Engineer: The target is the ribosomal protein S18 acetylase RimI.

Target sequence: MSITVTIEPLNNSYCEQIINLILPIQQIEFNVPVTLADQPDLLDIEANYLQGGGAFLGAKYGDELVGTIALINTGHQACALRKMFVKKEFRGKEHGIAQLLLDNLIQFCSANDITDIYLGTVSMLKAAHRFYEKNGFSKISADALPPYFPRMKADDVFYHFHI

Starting binder: LKMSKEDIKEFEEFKRDLLKYAGDEETFEKMLEGFLRKAREIYEAHGGKITARELLEETFESMKYAIFH

A model of the two together, with the target as the first chain:
């Protein structure tokens, strides 16, 4: 890796860059039928993530945002992992950006007394399942989710990691 | 590209899961087109020198980094 990527906490000054990273991946690259209106959290990450004790982390290459990961603090020393995206030119194990983002999210959890990470995903994203399992996440049934977990309608596969 | 019996099974399972996510045929076809376009881009990036197994795996890996929370 000849170019440095840093992981940084983001605030609302990054909302435009976040939207311009995430929406094209969803809508143009993979034709997912999702709009910005379906994701109003992207318009105010301070209100939707930071003020509740969560985080929105960015991978930066110079001044360019090239990846994200987010955490909703659900209380009860638990959280929901959200918004894992990596710009296509920066994907692959030679860059290790998804791993770096996850490692920094776990570090944030440890620093903020969050011990349990939950996430939901979908059956078709088999490579995502392997990524989380490699990182110590265990698949759980929906019945095992905490009642306060903010469940996404489309998600039908769930993971849990205890730090 | 020659796909093994196992590769065909995995791709069919992916399509089944994609249809479940999409909820209707029109959305399914659009998302499948997106997947196939990505696979074509990867194939071309390797100059056509990639096995069906490798292509399928790399295309799935691309979706891993990209989508859906």
């Amino acid at each position: 890796m000849s170019i440095t990527v840093t992981i940084e906490p983001l605030n609302n000054s990054y909302c435009e860059q976040i939207i311009n990273l995430i929406l094209p991946i969803q809508q143009i690259e993979f034709n997912v039928p999702v709009t910005l209106a379906d994701q109003p959290d992207l318009l105010d990450i301070e209100a939707n993530y930071l003020q509740g004790g969560g985080a929105f982390l960015g991978a930066k290459y110079g001044d360019e945002l090239v990846g994200t990961i987010a955490l909703i603090n659900t209380g009860h020393q638990a959280c929901a992992l959200r918004k894992m995206f990596v710009k296509k030119e920066f994907r692959g194990k030679e860059h290790g950006i998804a791993q770096l983002l996850l490692d920094n999210l776990i570090q944030f959890c440890s620093a903020n007394d969050i011990t349990d990470i939950y996430l939901g995903t979908v059956s078709m994203l088999k490579a995502a399942h392997r990524f989380y399992e490699k990182n110590g996440f265990s698949k759980i049934s929906a019945d095992a989710l905490p009642p306060y977990f903010p469940r996404m309608k489309a998600d039908d596969v769930f993971y849990h990691f205890h730090i | 590209l020659k796909m093994s019996k196992e590769d065909i099974k995995e791709f069919e399972e992916f399509k089944r899961d994609l249809l479940k996510y999409a909820g209707d045929e029109e959305t399914f076809e659009k998302m499948l087109e997106g997947f196939l376009r990505k696979a074509r881009e990867i194939y071309e990036a390797h100059g056509g020198k990639i096995t069906a197994r490798e292509l399928l795996e790399e295309t799935f890996e691309s979706m891993k980094y990209a989508i859906f929370h």

Both the structures and the binding outcomes here are computed from predicted interfaces; nothing has been measured. The starting binder is the first parent. What happens with L to E at position 18, K to R at position 38 and K to L at position 64?

Analyst: L18, on helix 1, rests against target M124. K38, on helix 2, lies along target E29 and F30 and forms a salt bridge with E29, though target K88 and R91 are like charges nearby. K64, on helix 3, touches target A127 and A128. Predicted binding is strongly reduced, and the parent stays. The mutant has no dependable modelled pose, so its new contacts can't be read. One candidate cause is the acidic E18 facing nonpolar M124, but the three substitutions aren't separated.

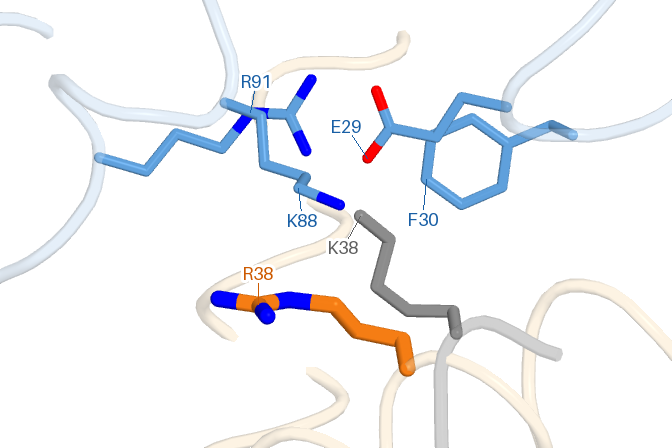
K to R at position 38, with the old side chain in gray, the new one in orange and target residues E29, F30, K88 and R91 in blue. Dashes in these pictures mark polar contacts in a single prediction; a bond that most other predictions lack is treated as absent in the text.

Engineer: Next is G to A at position 34, on helix 2. What does the glycine do?

Analyst: Very little: it only grazes target E29 and N31. With alanine, predicted binding is improved, and this mutant becomes the parent. A34 now makes steady contact with target F30 and N31, and the binder's Y21 picks up target V32. Elsewhere, S62 loses its hydrogen bond to target R91 and F68 loses target L125. The likely gain is a small nonpolar surface where glycine offers no side chain.

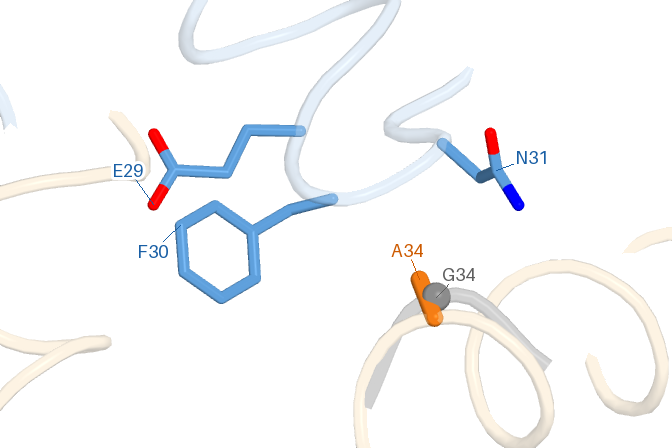
G to A at position 34, beside target residues E29, F30 and N31.

Engineer: Now two on helix 1: E to W at position 10 and E to V at position 13.

Analyst: E10 has no steady target contact, while E13 forms a salt bridge with target K126. Predicted binding is reduced, so the parent is kept. Neither W10 nor V13 finds a steady contact. Losing the negative charge opposite K126 probably contributes, though the mutant doesn't isolate it from the added tryptophan.

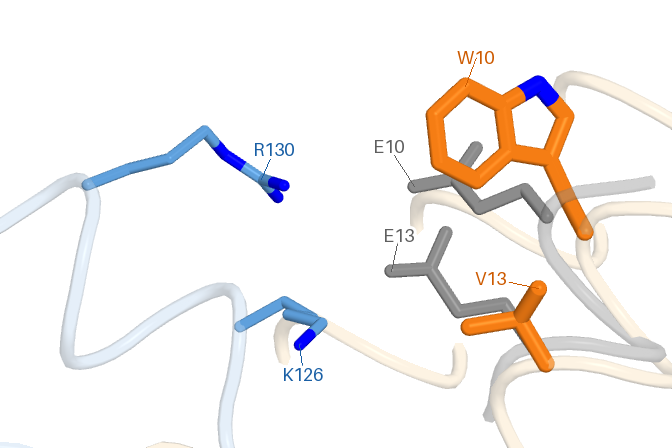
E to V at position 13 and E to W at position 10, beside target residues K126 and R130.

Engineer: At the far end of the binder, what about S to Q at position 62 with F to I at position 68?

Analyst: S62, on helix 3, has only slight contact with target F30 and R91. F68, in the tail after that helix, sits against target F85. Predicted binding is improved, and the double mutant is the new parent. Q62 hydrogen-bonds to R91, and I68 moves to target M84. Nearby, Y65 gains F85 and I67 gains M124. The longer polar side chain plausibly reaches R91 better, but the credit belongs to the pair.

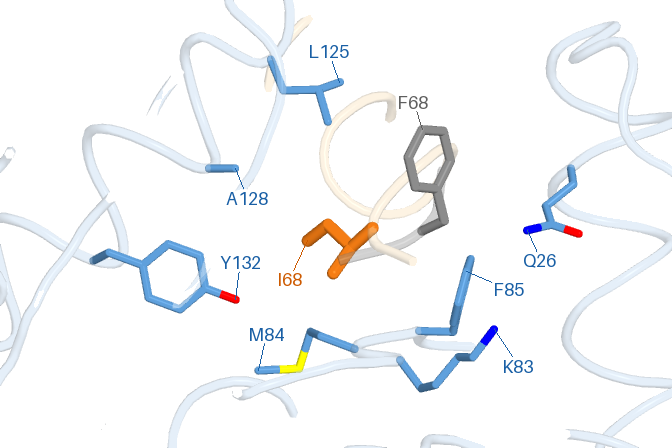
F to I at position 68, beside target residues Q26, K83, M84, F85, L125, A128 and Y132.

Engineer: Back to position 38, this time K to W alone.

Analyst: The lysine still has its salt bridge with target E29 and its contact with F30. Predicted binding is reduced, and the parent stands. W38 touches E29, F30 and K88, and its side chain hydrogen-bonds to the backbone of E29. So contact isn't lacking; what disappears is the positive charge paired with E29, which is the likeliest reason.

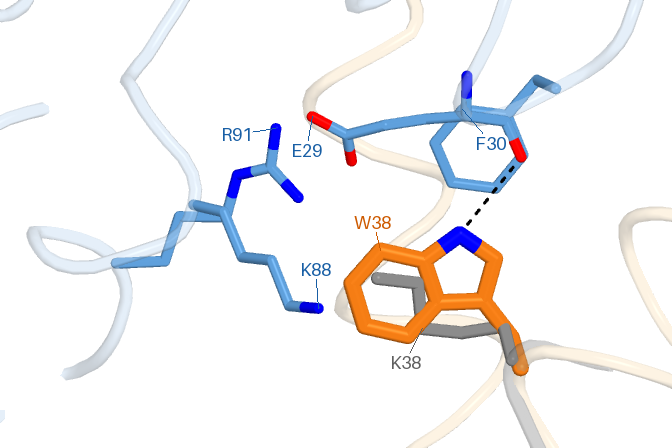
K to W at position 38, beside target residues E29, F30, K88 and R91.

Engineer: And M to I at position 63 together with H to L at position 69?

Analyst: M63, on helix 3, touches target F30 and M124; H69, the last residue, touches target M152. Predicted binding is reduced, and the parent is unchanged. I63 keeps F30 but trades M124 for L125, while L69 has only faint contact with M152 and D155. Y65 also loses F85. The weaker contact at the tail may matter, but the two substitutions can't be told apart.

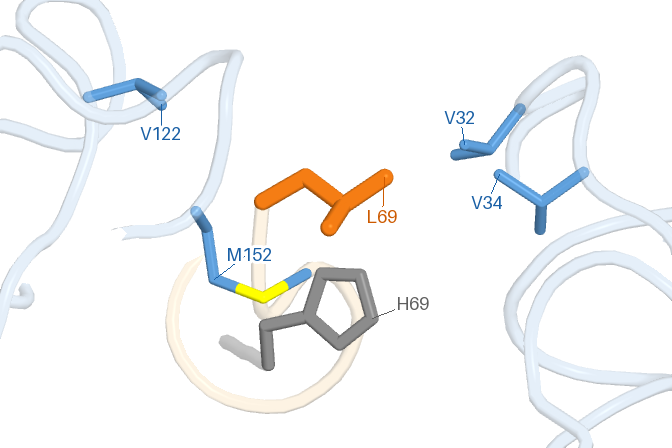
H to L at position 69, with the old binder laid onto the new pose, beside target residues V32, V34, V122 and M152.

Engineer: Consider K to E at position 30, on helix 2.

Analyst: K30 makes a hydrogen bond to target N31 through its own backbone, not its side chain. With glutamate, predicted binding is reduced, so the parent remains. The backbone hydrogen bond survives, and no other contact changes. The contacts therefore don't explain the result; the reversed charge is the obvious difference, but how it acts is unclear.

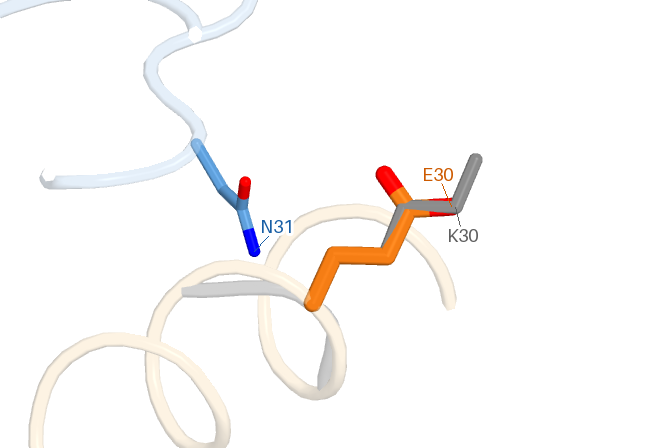
K to E at position 30, beside target residue N31.

Engineer: Then D to Q at position 17 and Y to M at position 65.

Analyst: D17, on helix 1, touches target S123 and M124 and pairs with the positive charge of K126. Y65, on helix 3, lies among target F85, V86, R91 and A98. Predicted binding is strongly reduced, and the parent is retained. No reliable pose emerges for the mutant. It gives up both a negative charge near K126 and an aromatic ring in a crowded site; either could be responsible.

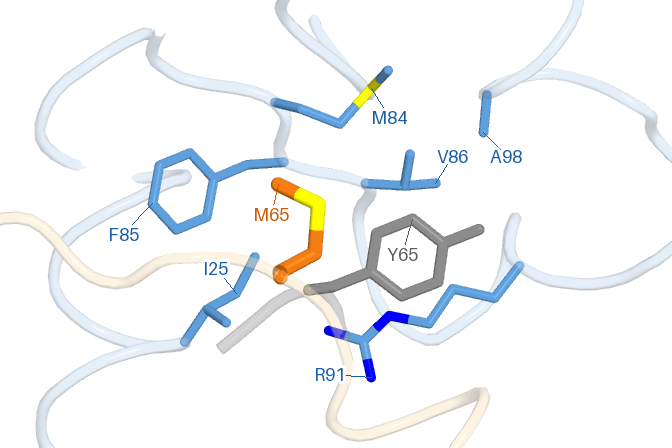
Y to M at position 65, with the variant laid onto the earlier design's pose, beside target residues I25, M84, F85, V86, R91 and A98.

Engineer: What about I to F at position 67?

Analyst: I67, on helix 3, touches target V32 and M124. Predicted binding is unchanged, so the parent carries on. F67 holds both contacts and adds L125, while neighboring M63 loses M124. The nonpolar surroundings seem to accept either side chain.

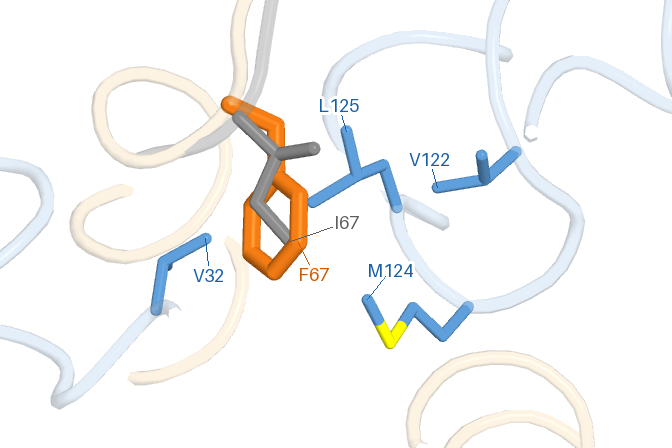
I to F at position 67, beside target residues V32, V122, M124 and L125.

Engineer: A triple now: F to R at position 14, D to V at position 17 and A to S at position 34.

Analyst: F14 rests on target M124, D17 touches S123 and M124 and pairs with K126, and A34 touches F30 and N31. Predicted binding is strongly reduced, leaving the parent in place. Again there is no trustworthy pose. F14R and D17V together make this face more positive near K126, a plausible source of repulsion, but no single substitution can be blamed.

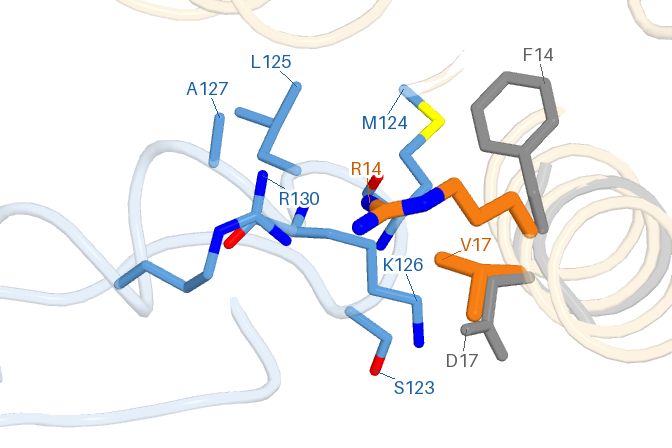
D to V at position 17 and F to R at position 14, with the variant laid onto the earlier design's pose, beside target residues S123, M124, L125, K126, A127 and R130.

Engineer: Another triple, all on helix 3: R to Q at position 53, F to N at position 60 and K to S at position 64.

Analyst: R53 has no steady target contact, F60 only skims A127 and R130, and K64 touches A127 and A128. Predicted binding is improved, and this mutant becomes the parent. N60's side chain hydrogen-bonds to the backbone of M124, K126 and A127, and S64's does so to the backbone of A128. Q53 still touches nothing steadily, and D17 loses its salt bridge with K126. Small polar side chains probably suit this exposed backbone, though the three came together.

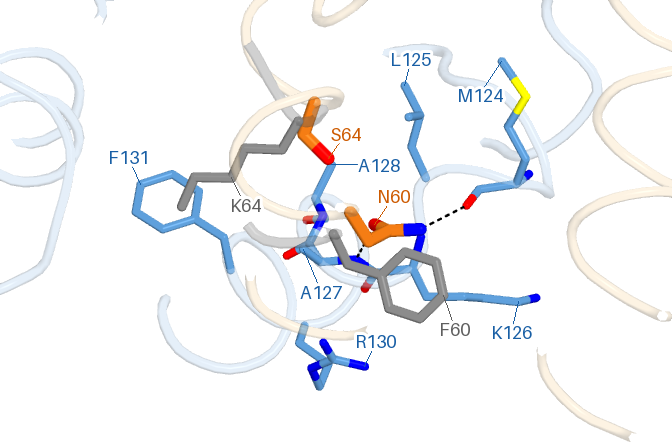
F to N at position 60 and K to S at position 64, beside target residues M124, L125, K126, A127, A128, R130 and F131.

Engineer: From there, F to R at position 14, N to K at position 60 and Y to K at position 65?

Analyst: F14 still sits on M124, N60 holds its backbone hydrogen bonds, and Y65 lies among F85, V86, R91 and A98. Predicted binding is strongly reduced, and the parent stays. The mutant can't be placed with confidence. Three added positive charges near target K126 and R91 would be expected to repel, but their shares are unknown.

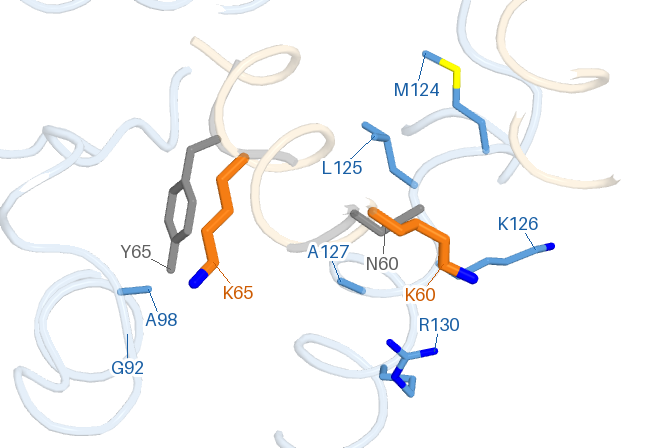
N to K at position 60 and Y to K at position 65, with the variant laid onto the earlier design's pose, beside target residues G92, A98, M124, L125, K126, A127 and R130.

Engineer: Try T to V at position 27, on helix 2.

Analyst: T27 touches target P33. Predicted binding is unchanged, so the parent is kept. V27 makes the same contact, and only I68's touch on A128 is lost. The two side chains are similar in size, which probably makes them interchangeable against proline.

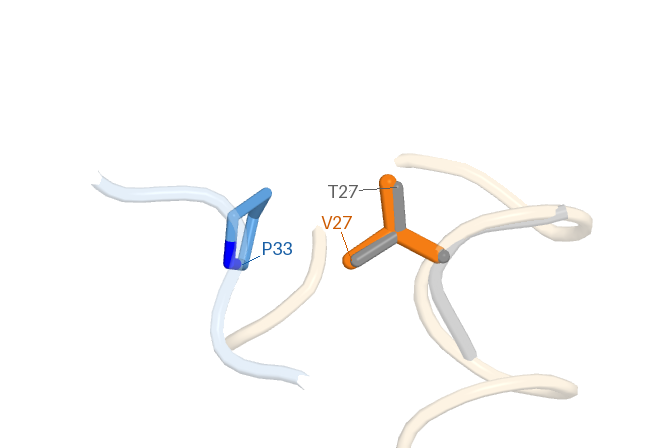
T to V at position 27, beside target residue P33.

Engineer: Now N to S at position 60, S to T at position 64 and H to R at position 69.

Analyst: N60 and S64 hold the backbone hydrogen bonds just described, and H69 shares a backbone-to-backbone one with target R82. Predicted binding is reduced; the parent remains. S60 only brushes M124, K126 and A127, and T64 touches A128 without the hydrogen bond. R69 shifts its backbone bond to K83 and touches M152. The lost side-chain hydrogen bonds are a likely cause, though not an isolated one.

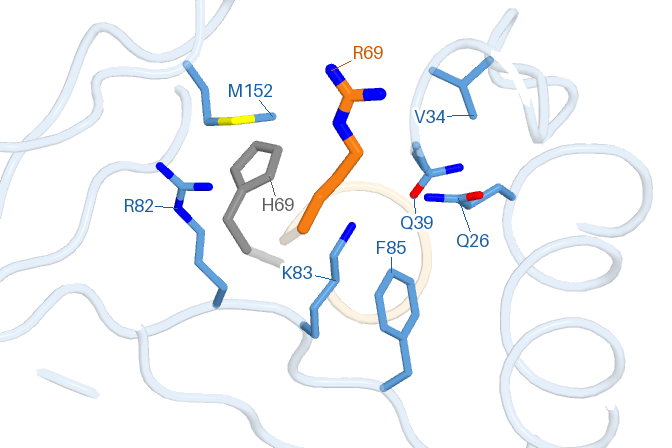
H to R at position 69, beside target residues Q26, V34, Q39, R82, K83, F85 and M152.

Engineer: Position 34 again: A to L, alone.

Analyst: A34 sits against target F30 and N31. Predicted binding is strongly reduced, and the parent holds. L34 touches the same two residues, and E57 gains a salt bridge with target R130. But K30 loses its backbone hydrogen bond to N31, and R37 loses its side-chain ones to the backbone of I28 and E29. Leucine is probably too bulky here, disturbing its neighbors on helix 2.

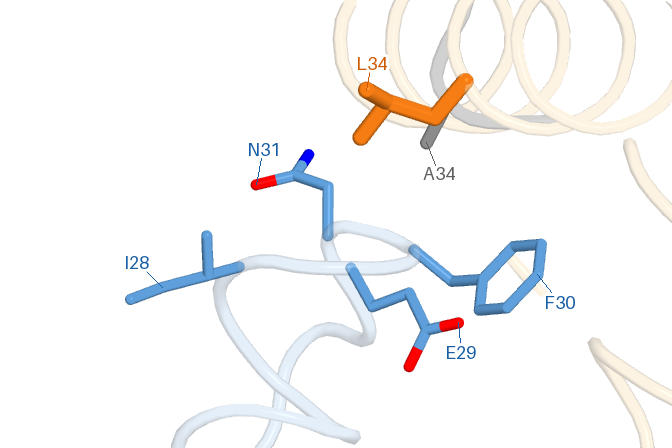
A to L at position 34, beside target residues I28, E29, F30 and N31.

Engineer: And Q to S at position 62, S to K at position 64 and I to F at position 68?

Analyst: Q62 hydrogen-bonds to R91, S64 to the backbone of A128, and I68 touches M84 and A128. Predicted binding is strongly reduced, so the parent is not replaced. S62 reaches R91 only through its backbone, K64 touches A127 and F131, and F68 touches M84, L125 and A128. N60 loses its contacts with L125 and A127. The loss of two side-chain hydrogen bonds fits the drop, but the causes remain mixed.

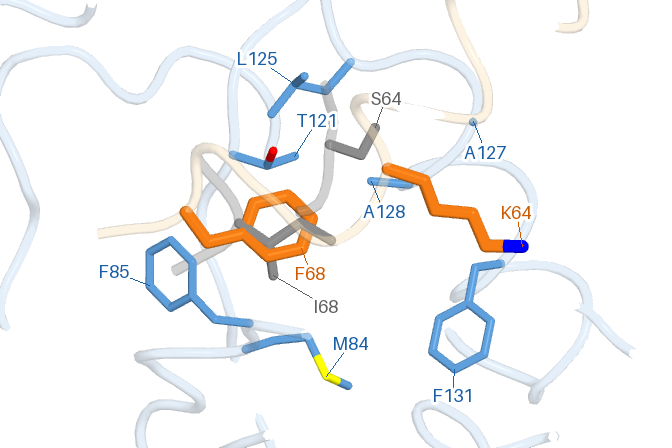
I to F at position 68 and S to K at position 64, beside target residues M84, F85, T121, L125, A127, A128 and F131.

Engineer: What of F to Y at position 14 with K to N at position 38?

Analyst: F14 touches M124, and K38 has its salt bridge with E29 plus contact with F30. Predicted binding is reduced, and the parent stays. Y14 still touches M124. N38 keeps F30 and hydrogen-bonds to the backbone of E29, but has no charge to pair with E29's, a probable factor, though Y14 came with it.

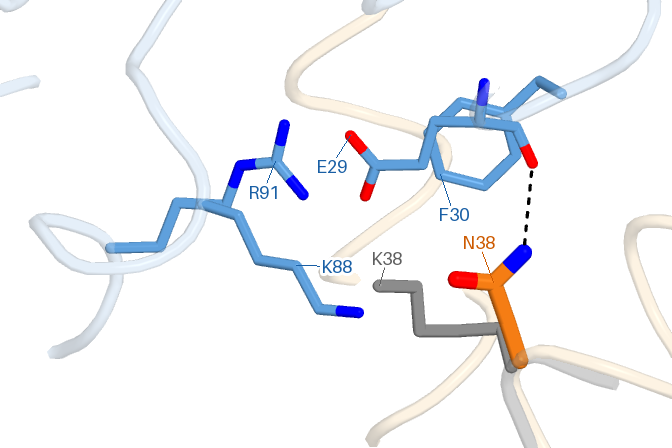
K to N at position 38, beside target residues E29, F30, K88 and R91.

Engineer: Finally, M to H at position 31, on helix 2?

Analyst: M31 touches target N31 and V32. Predicted binding is strongly reduced, and the parent stands. H31 keeps V32 and hydrogen-bonds to the backbone of F30, but loses N31, while I67 swaps V32 for M124. A more polar side chain is probably a poorer match for V32.

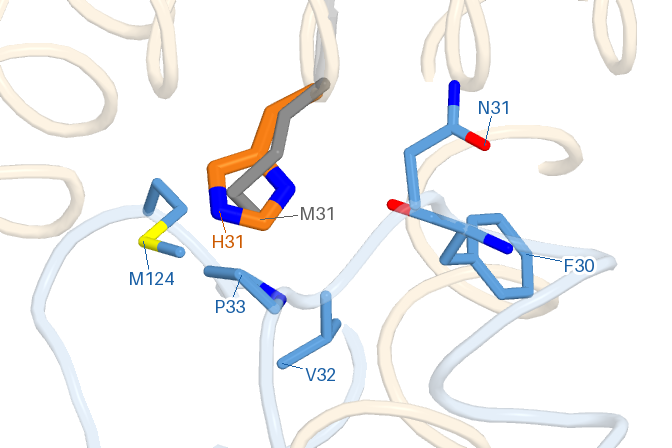
M to H at position 31, beside target residues F30, N31, V32, P33 and M124.

Engineer: Which design is the overall best?

Analyst: The mutant with Q53, N60 and S64, which also carries A34, Q62 and I68. Its predicted binding is strongly improved over the starting binder.

Final binder: LKMSKEDIKEFEEFKRDLLKYAGDEETFEKMLEAFLRKAREIYEAHGGKITAQELLEETNEQMSYAIIH

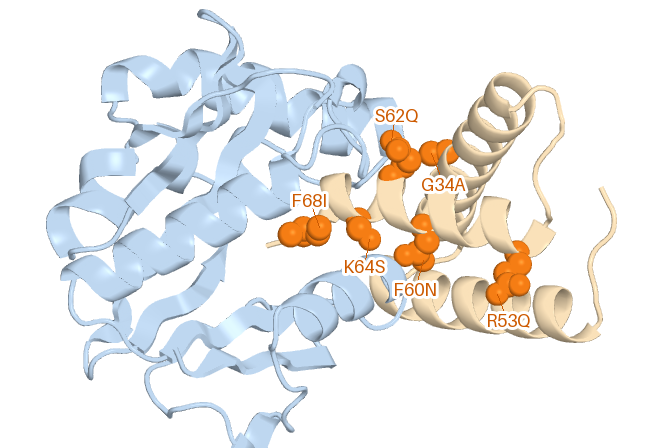
The whole final complex, with the target in pale blue, the binder in pale orange and the side chains that differ from the start as orange spheres.

Engineer: So what does this target want from a binder?

Analyst: The predictions favor a small nonpolar residue at position 34: alanine improves on glycine, and leucine is much too large. Beside it, M31 is favored over histidine against V32, and K38 should keep its positive charge facing E29, since tryptophan alone weakens the prediction. K30 is better not turned acidic, for reasons the contacts don't show.

On helix 3, the evidence comes from combinations. It favors N60 and S64, whose side chains hydrogen-bond to target backbone around M124 to A128, and Q62 facing R91 alongside I68. Y65 looks worth keeping among F85, V86, R91 and A98, as both mutants that replace it fall sharply. Positions 27 and 67 are more forgiving: T or V suits the first, I or F the second.

On helix 1, nonpolar F14 and L18 against M124 are the safer choice. Avoid piling positive charge near K126 and R91. Acidic residues near K126 may help, but D17's salt bridge is absent from the best design, so that pairing doesn't look essential.